Substitutions in a nanobody designed against bacterial thioredoxin

The starting design was a 123-residue nanobody modelled against bacterial thioredoxin, which it met mainly with CDR3 and the adjoining framework. All structures and binding outcomes described here were computed rather than measured.

Target sequence: MSAEESAVKAVDGGSFAAAVIERSAQLPVLVDFWAEWCGPCKAVAPVLEELAARHAGKLEVVKLDVDASRDCAVEHAITGIPTVILFKDGQPVARETGALPLEQYAALVQPHLS

Starting design: QVQLQESGGGLVQAGGSLRLSCTASGRDFIIPEMGWFRQAPGKDREFVAAIRWKGGKTDNAGSVKGRFTISRDNAKNTVYLQMNSLKPEDTAVYYCAALVKYPDDPFFVQEYWGQGTQVTVSS

Folding the sequences together gives this model.
């Protein structure tokens, strides 16, 4: 899946407040905390693309490179990657660490969809 | 728990060379991959080079390819970054990093970071 056509858009520490916190007042935002040299992170990327595509209009999925945005990663207590955190109404409402099957990500977000 | 200590930074004129070292210490662990990142003022931290624990496979960022060489001494848990043909745009704080897998279960990794060492390349 090409980056130009990706359903999962990149955010960084500078855009986090607008793209995640403020945006999550409109619909839940799932943030994928990842790194380029992280094998499991790259293995789960297509799973999160599919999750985003299946929930278009109900969920937004974005990704944040923890090496490029170190302060943001520390602020959210990211100690292992990949980690996803679901934000709703400006608040973290769910999180999981590790590359999971699609259905586990779906189960994580389902209680928080409108 | 895992500590990384960099050394070898400093001031050098353009065209010169420096060698950075990074030694891992701490509790018993397997170090699957070690590498170097750098952060210039006002820029995001960026990947420079990495080396696999086994096999010695290396990966270098395009901007340093042919100029920087990463190598390792597994017995000492140490990696080296030989930086040749240095340019002013190589000026940055260089961070050593380790990517550690835990064997028991989860498909995840942890990153450990050093405190950084300053490299300044004058024109």

Numbering is sequential along each chain and follows no antibody scheme. The binder's Glu33, Phe37, Ala50, Ala97, Leu99 and Glu111 gathered around target Trp37. In CDR3, Phe107 and Val109 formed backbone hydrogen bonds with target Ala99 and Ile81, respectively. Binder Glu111 made a salt bridge with target Arg70 but also lay near the like charge of target Asp67. Each trial was compared with the incumbent, the best design up to that point.

In trial 1, the p.Phe108Tyr variant was predicted to bind better and became the incumbent. This CDR3 residue kept its contact with target Thr97 and now also reached Gly80, while binder Pro106 gained contact with target Leu100. The hydroxyl may have suited a partly exposed site, although no new hydrogen bond appeared.

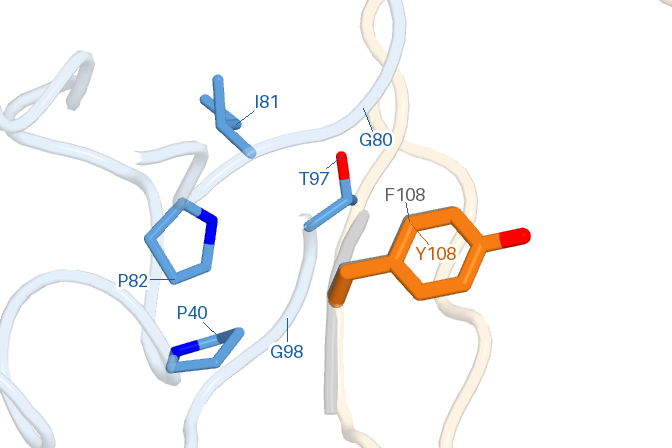
The p.Phe108Tyr substitution near target Gly80 and Thr97, with the old side chain gray, the new one orange and target residues blue. Each close-up shows one of several predicted models, with close polar atoms joined by dashes; the text follows the consensus of the predictions, so the two can differ.

In trial 2, the p.Pro32Met variant was predicted to bind far less tightly than the incumbent and was dropped. The CDR1 proline had no steady contact with the target, yet with methionine the binder could not be placed reliably. The contacts did not explain this, though a longer side chain might have disturbed the loop.

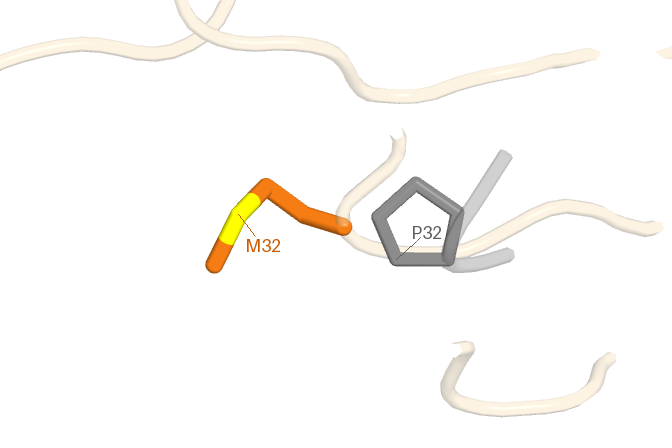
The p.Pro32Met substitution, with no target residue close enough to draw.

Following p.Leu99Trp in trial 3, the complex showed improved predicted binding, and the substitution was kept. Leucine at this CDR3 position had touched only target Trp37, whereas tryptophan also reached Thr79, Gly80 and Ile81. The larger ring probably helped by spanning the two target loops.

The binder also shifted on the target. Its Pro32 met target Trp37, and its Glu33 formed a salt bridge with target Arg70 while approaching the like-charged Asp67. In the framework, Phe37 left target Trp37 and Asp67, and Asp44 left target Ala68.

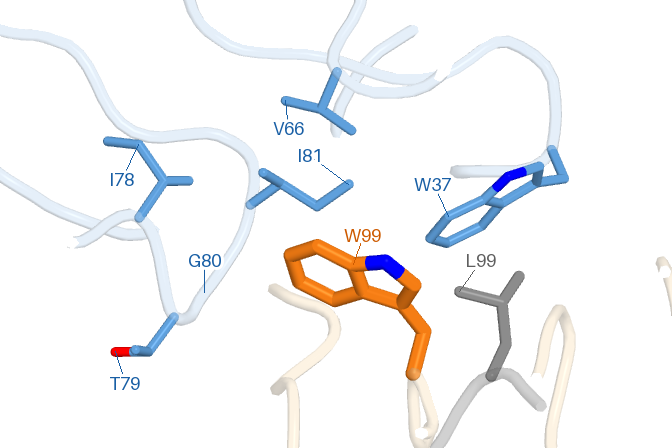
The p.Leu99Trp substitution among target Trp37, Val66, Thr79, Gly80 and Ile81.

In trial 4, the binder with p.Gln110Tyr was predicted to underperform the incumbent by a wide margin and was set aside. The CDR3 glutamine had grazed target Thr79 and Gly80, and tyrosine grazed only Thr79. Binder Phe107 gained packing against target Ala99, while binder Trp113 lost contact with target Val74. These small changes did not readily account for so large a loss.

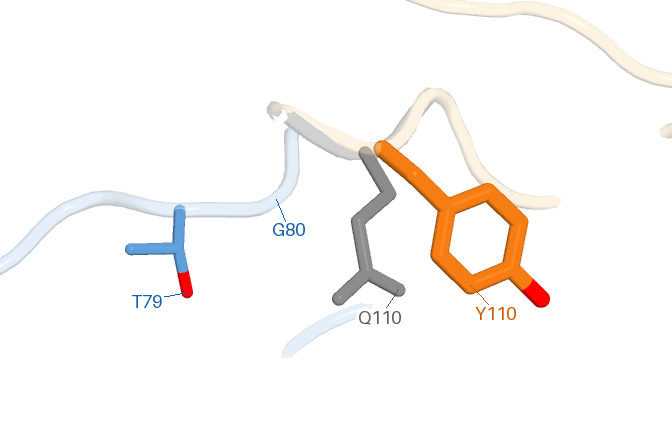
The p.Gln110Tyr substitution beside target Thr79 and Gly80.

In trial 5, the modelled p.Arg52Tyr variant seemed to bind far less strongly, so the incumbent stayed. The CDR2 arginine had lain against target Trp37 and formed a salt bridge with Asp67. Tyrosine gave no dependable binding arrangement, plausibly because a neutral ring could not replace that charge pairing.

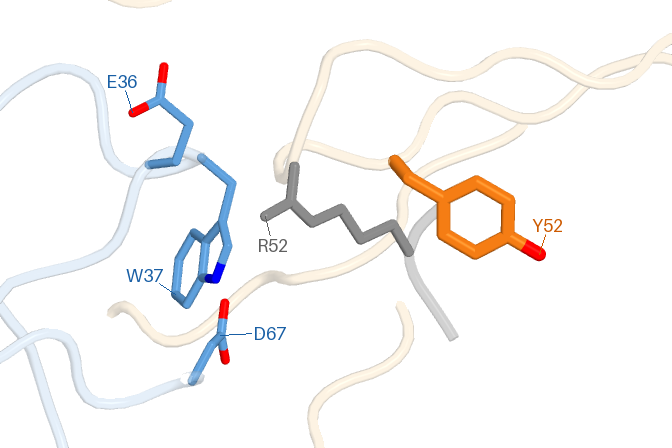
The p.Arg52Tyr substitution near target Glu36, Trp37 and Asp67.

With p.Glu111Phe in trial 6, the complex was expected to be more stable, and this variant became the incumbent. In the shifted binder, the CDR3 glutamate no longer paired with target Arg70, but rested on Thr79 and shared a backbone hydrogen bond with it. Phenylalanine kept both contacts, while binder Trp99 exchanged target Thr79 for Val66. An uncharged side chain probably suited this site better than a carboxylate without a partner.

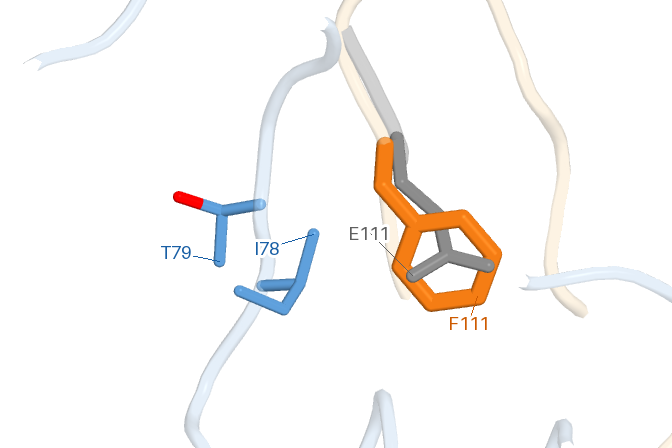
The p.Glu111Phe substitution beside target Ile78 and Thr79.

In trial 7, the p.Phe111Met variant was predicted to bind about equally well, and phenylalanine stayed. Methionine preserved the packing and backbone hydrogen bond with target Thr79, suggesting that a flexible nonpolar chain could stand in for the ring.

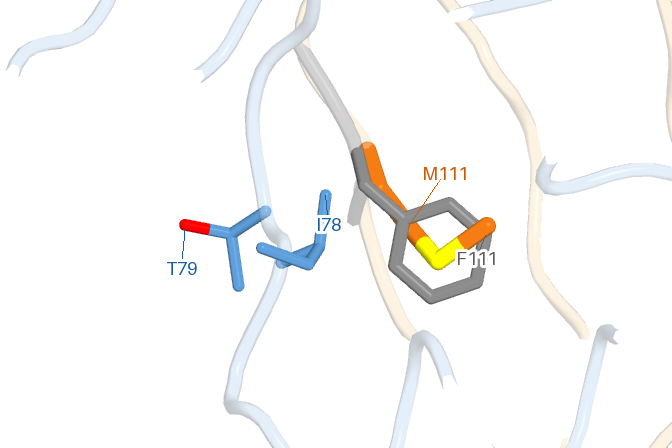
The p.Phe111Met substitution next to target Ile78 and Thr79.

In trial 8, the p.Phe111Val variant was computed to bind far less tightly and was discarded. Where phenylalanine had sat against target Thr79, valine left the complex without a reliable structure. Hydrophobicity alone was apparently insufficient. Valine is short and branches next to the backbone, so it may have lacked reach or crowded the backbone pairing.

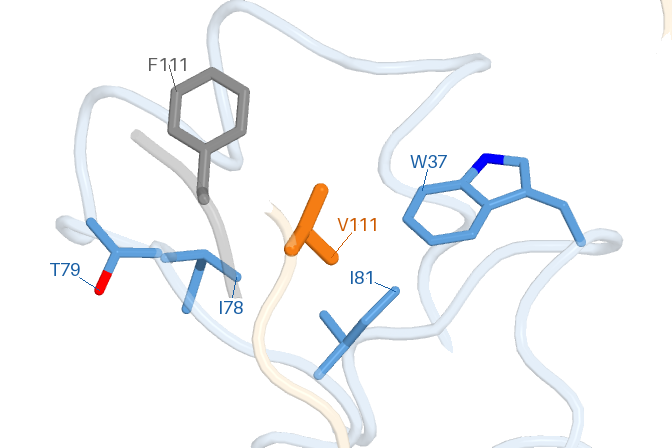
The p.Phe111Val substitution with target Trp37, Ile78, Thr79 and Ile81.

Following p.Tyr108Arg in trial 9, predicted binding was severely impaired, and the incumbent stood. By this stage the tyrosine contacted only target Thr97, and with arginine no trustworthy placement emerged. A long, charged side chain was probably a poor match for this uncharged patch of the target.

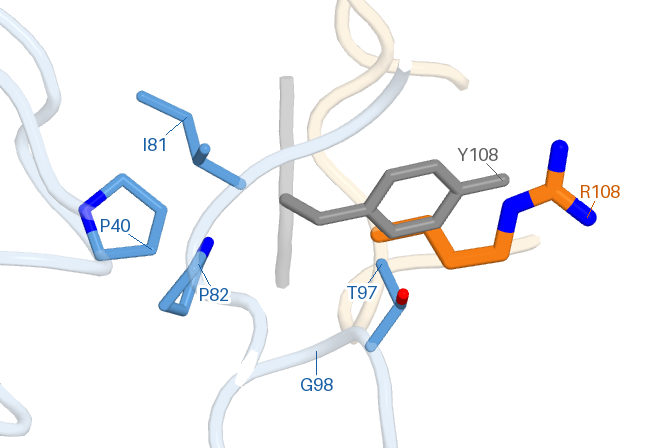
The p.Tyr108Arg substitution near target Pro40, Ile81, Pro82, Thr97 and Gly98.

In trial 10, the binder with p.Phe111His matched the incumbent in predicted binding and did not replace it. Histidine made the same packing contact and backbone hydrogen bond with target Thr79. The site thus seemed to accept some polarity in a sizeable side chain.

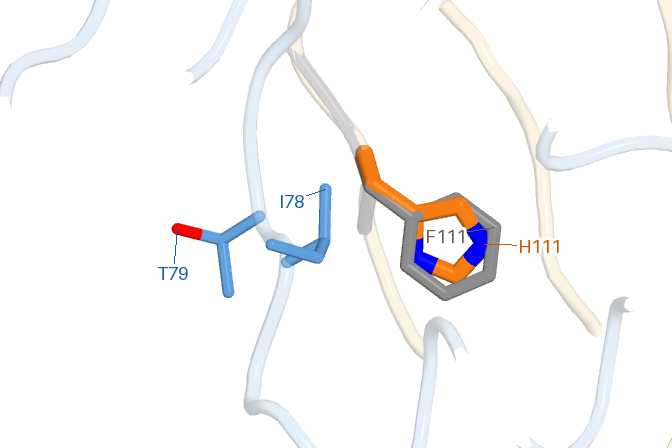
The p.Phe111His substitution alongside target Ile78 and Thr79.

In trial 11, the modelled p.Tyr108Val variant appeared to bind more strongly and was carried forward. Tyrosine had leaned on target Thr97, whereas valine settled against Gly80 and Gly98. Glycines leave the backbone exposed, and a compact side chain may have fitted that surface more closely than a ring.

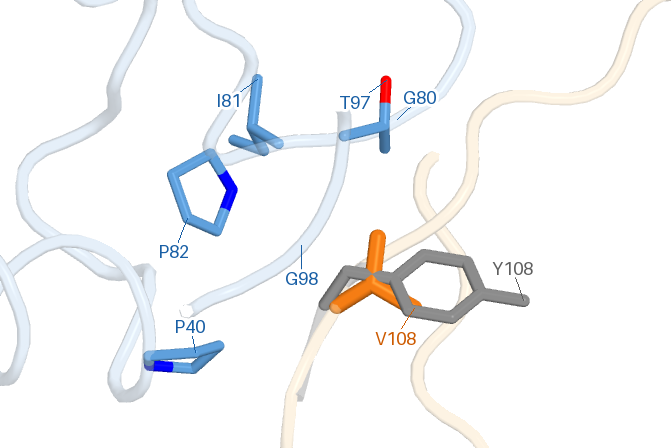
The p.Tyr108Val substitution among target Gly80, Ile81, Thr97 and Gly98.

With p.Asp59Tyr in trial 12, the complex was expected to be about as stable as before, and aspartate was retained. This CDR2 residue traded a salt bridge with target Arg70 for packing against the same arginine. Aromatic rings can lie favorably against arginine, which may have offset the lost charge pair.

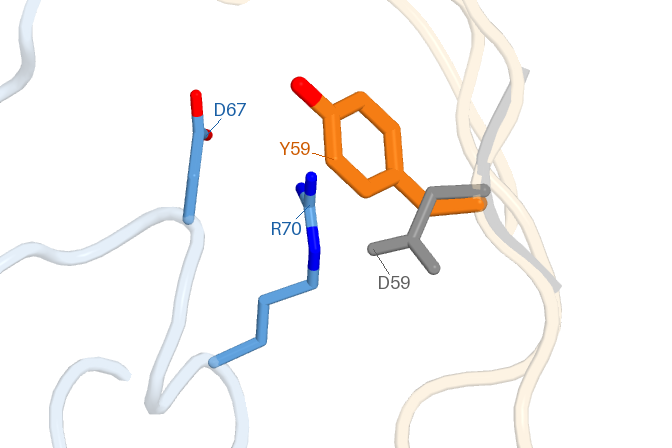
The p.Asp59Tyr substitution near target Asp67 and Arg70.

In trial 13, the p.Val108Thr variant was predicted to bind about equally well, leaving valine in place. Threonine kept the contact with target Gly80 but lost Gly98. The two side chains have similar shapes, so compactness seemed to matter more here than strict hydrophobicity.

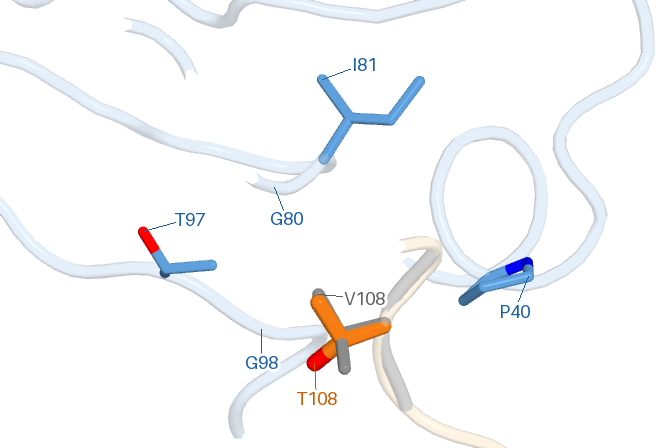
The p.Val108Thr substitution with target Gly80, Ile81, Thr97 and Gly98.

In trial 14, the p.Arg52Asn variant was computed to bind far less tightly and was rejected. Arginine had engaged target Trp37 and Asp67, but with asparagine the binder's position became uncertain. Since both an aromatic and a small polar replacement fared badly, the site probably depended on arginine's combination of reach and positive charge.

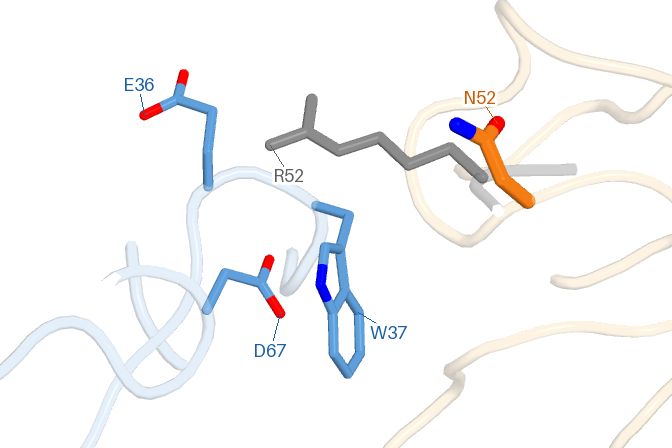
The p.Arg52Asn substitution beside target Glu36, Trp37 and Asp67.

Following p.Pro32Ala in trial 15, predicted binding was essentially unchanged, and proline stayed. Alanine likewise touched target Trp37, and binder Val109 gained contact with target Cys38. A small side chain seemed sufficient without proline's rigidity, although methionine had been tried before the binder shifted and so offered an imperfect comparison.

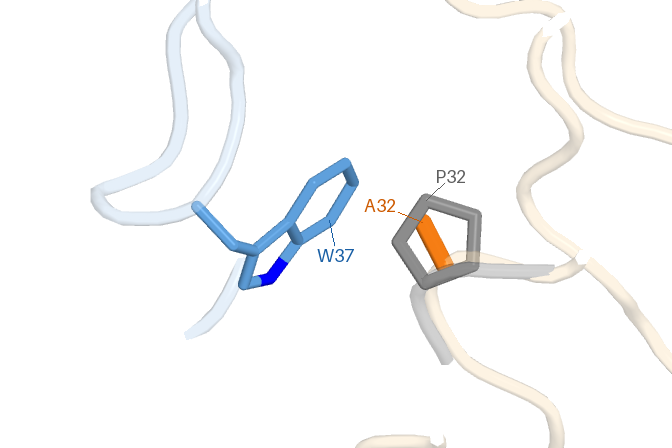
The p.Pro32Ala substitution next to target Trp37.

In trial 16, the binder with p.Pro106Gln was predicted to match the incumbent and was not adopted. Both residues only brushed target Pro40, while binder Val108 exchanged target Gly98 for Ile81. This CDR3 position probably tolerated the change because it lay at the edge of the interface.

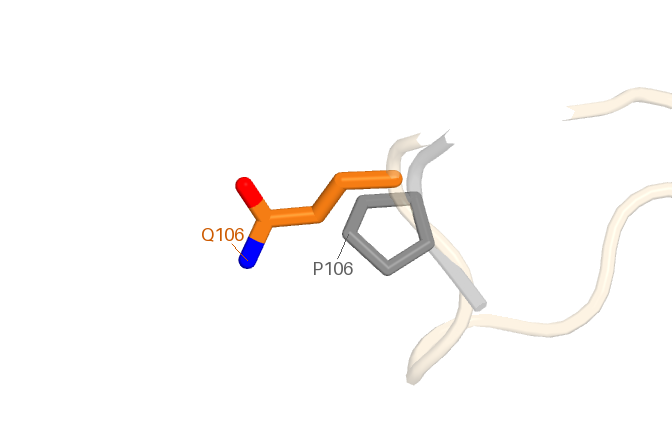
The p.Pro106Gln substitution, with no target residue near enough to show.

The best design overall was p.Leu99Trp/p.Phe108Val/p.Glu111Phe. It was predicted to bind far better than the starting design, and its interface was modelled with confidence.

Final design: QVQLQESGGGLVQAGGSLRLSCTASGRDFIIPEMGWFRQAPGKDREFVAAIRWKGGKTDNAGSVKGRFTISRDNAKNTVYLQMNSLKPEDTAVYYCAAWVKYPDDPFVVQFYWGQGTQVTVSS

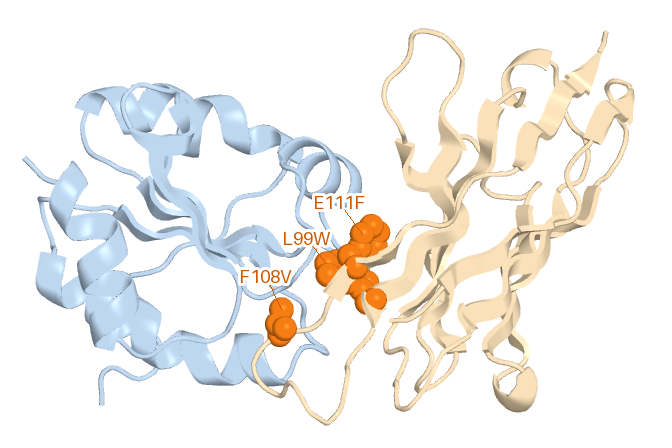
The whole final complex, with the target pale blue, the binder pale orange and the side chains of p.Leu99Trp/p.Phe108Val/p.Glu111Phe as orange spheres.

The predictions favored a binder that surrounded target Trp37, here with Pro32, Arg52, Trp99 and Val109, and paired its CDR3 backbone at positions 107, 109 and 111 with target Ala99, Ile81 and Thr79, respectively. Binder Glu33 and Asp59 formed salt bridges with target Arg70, though tyrosine served about as well at 59. Framework Phe37, Phe47 and Trp113 covered the target helix bearing Arg70, Asp71 and Val74.

On the binder, the predictions favored a large aromatic at 99, compact valine or threonine at 108, and phenylalanine, methionine or histidine at 111. They also favored keeping arginine at 52, opposite target Asp67, and a small residue at 32. They argued against methionine at 32, tyrosine or asparagine at 52, arginine at 108, tyrosine at 110 and valine at 111.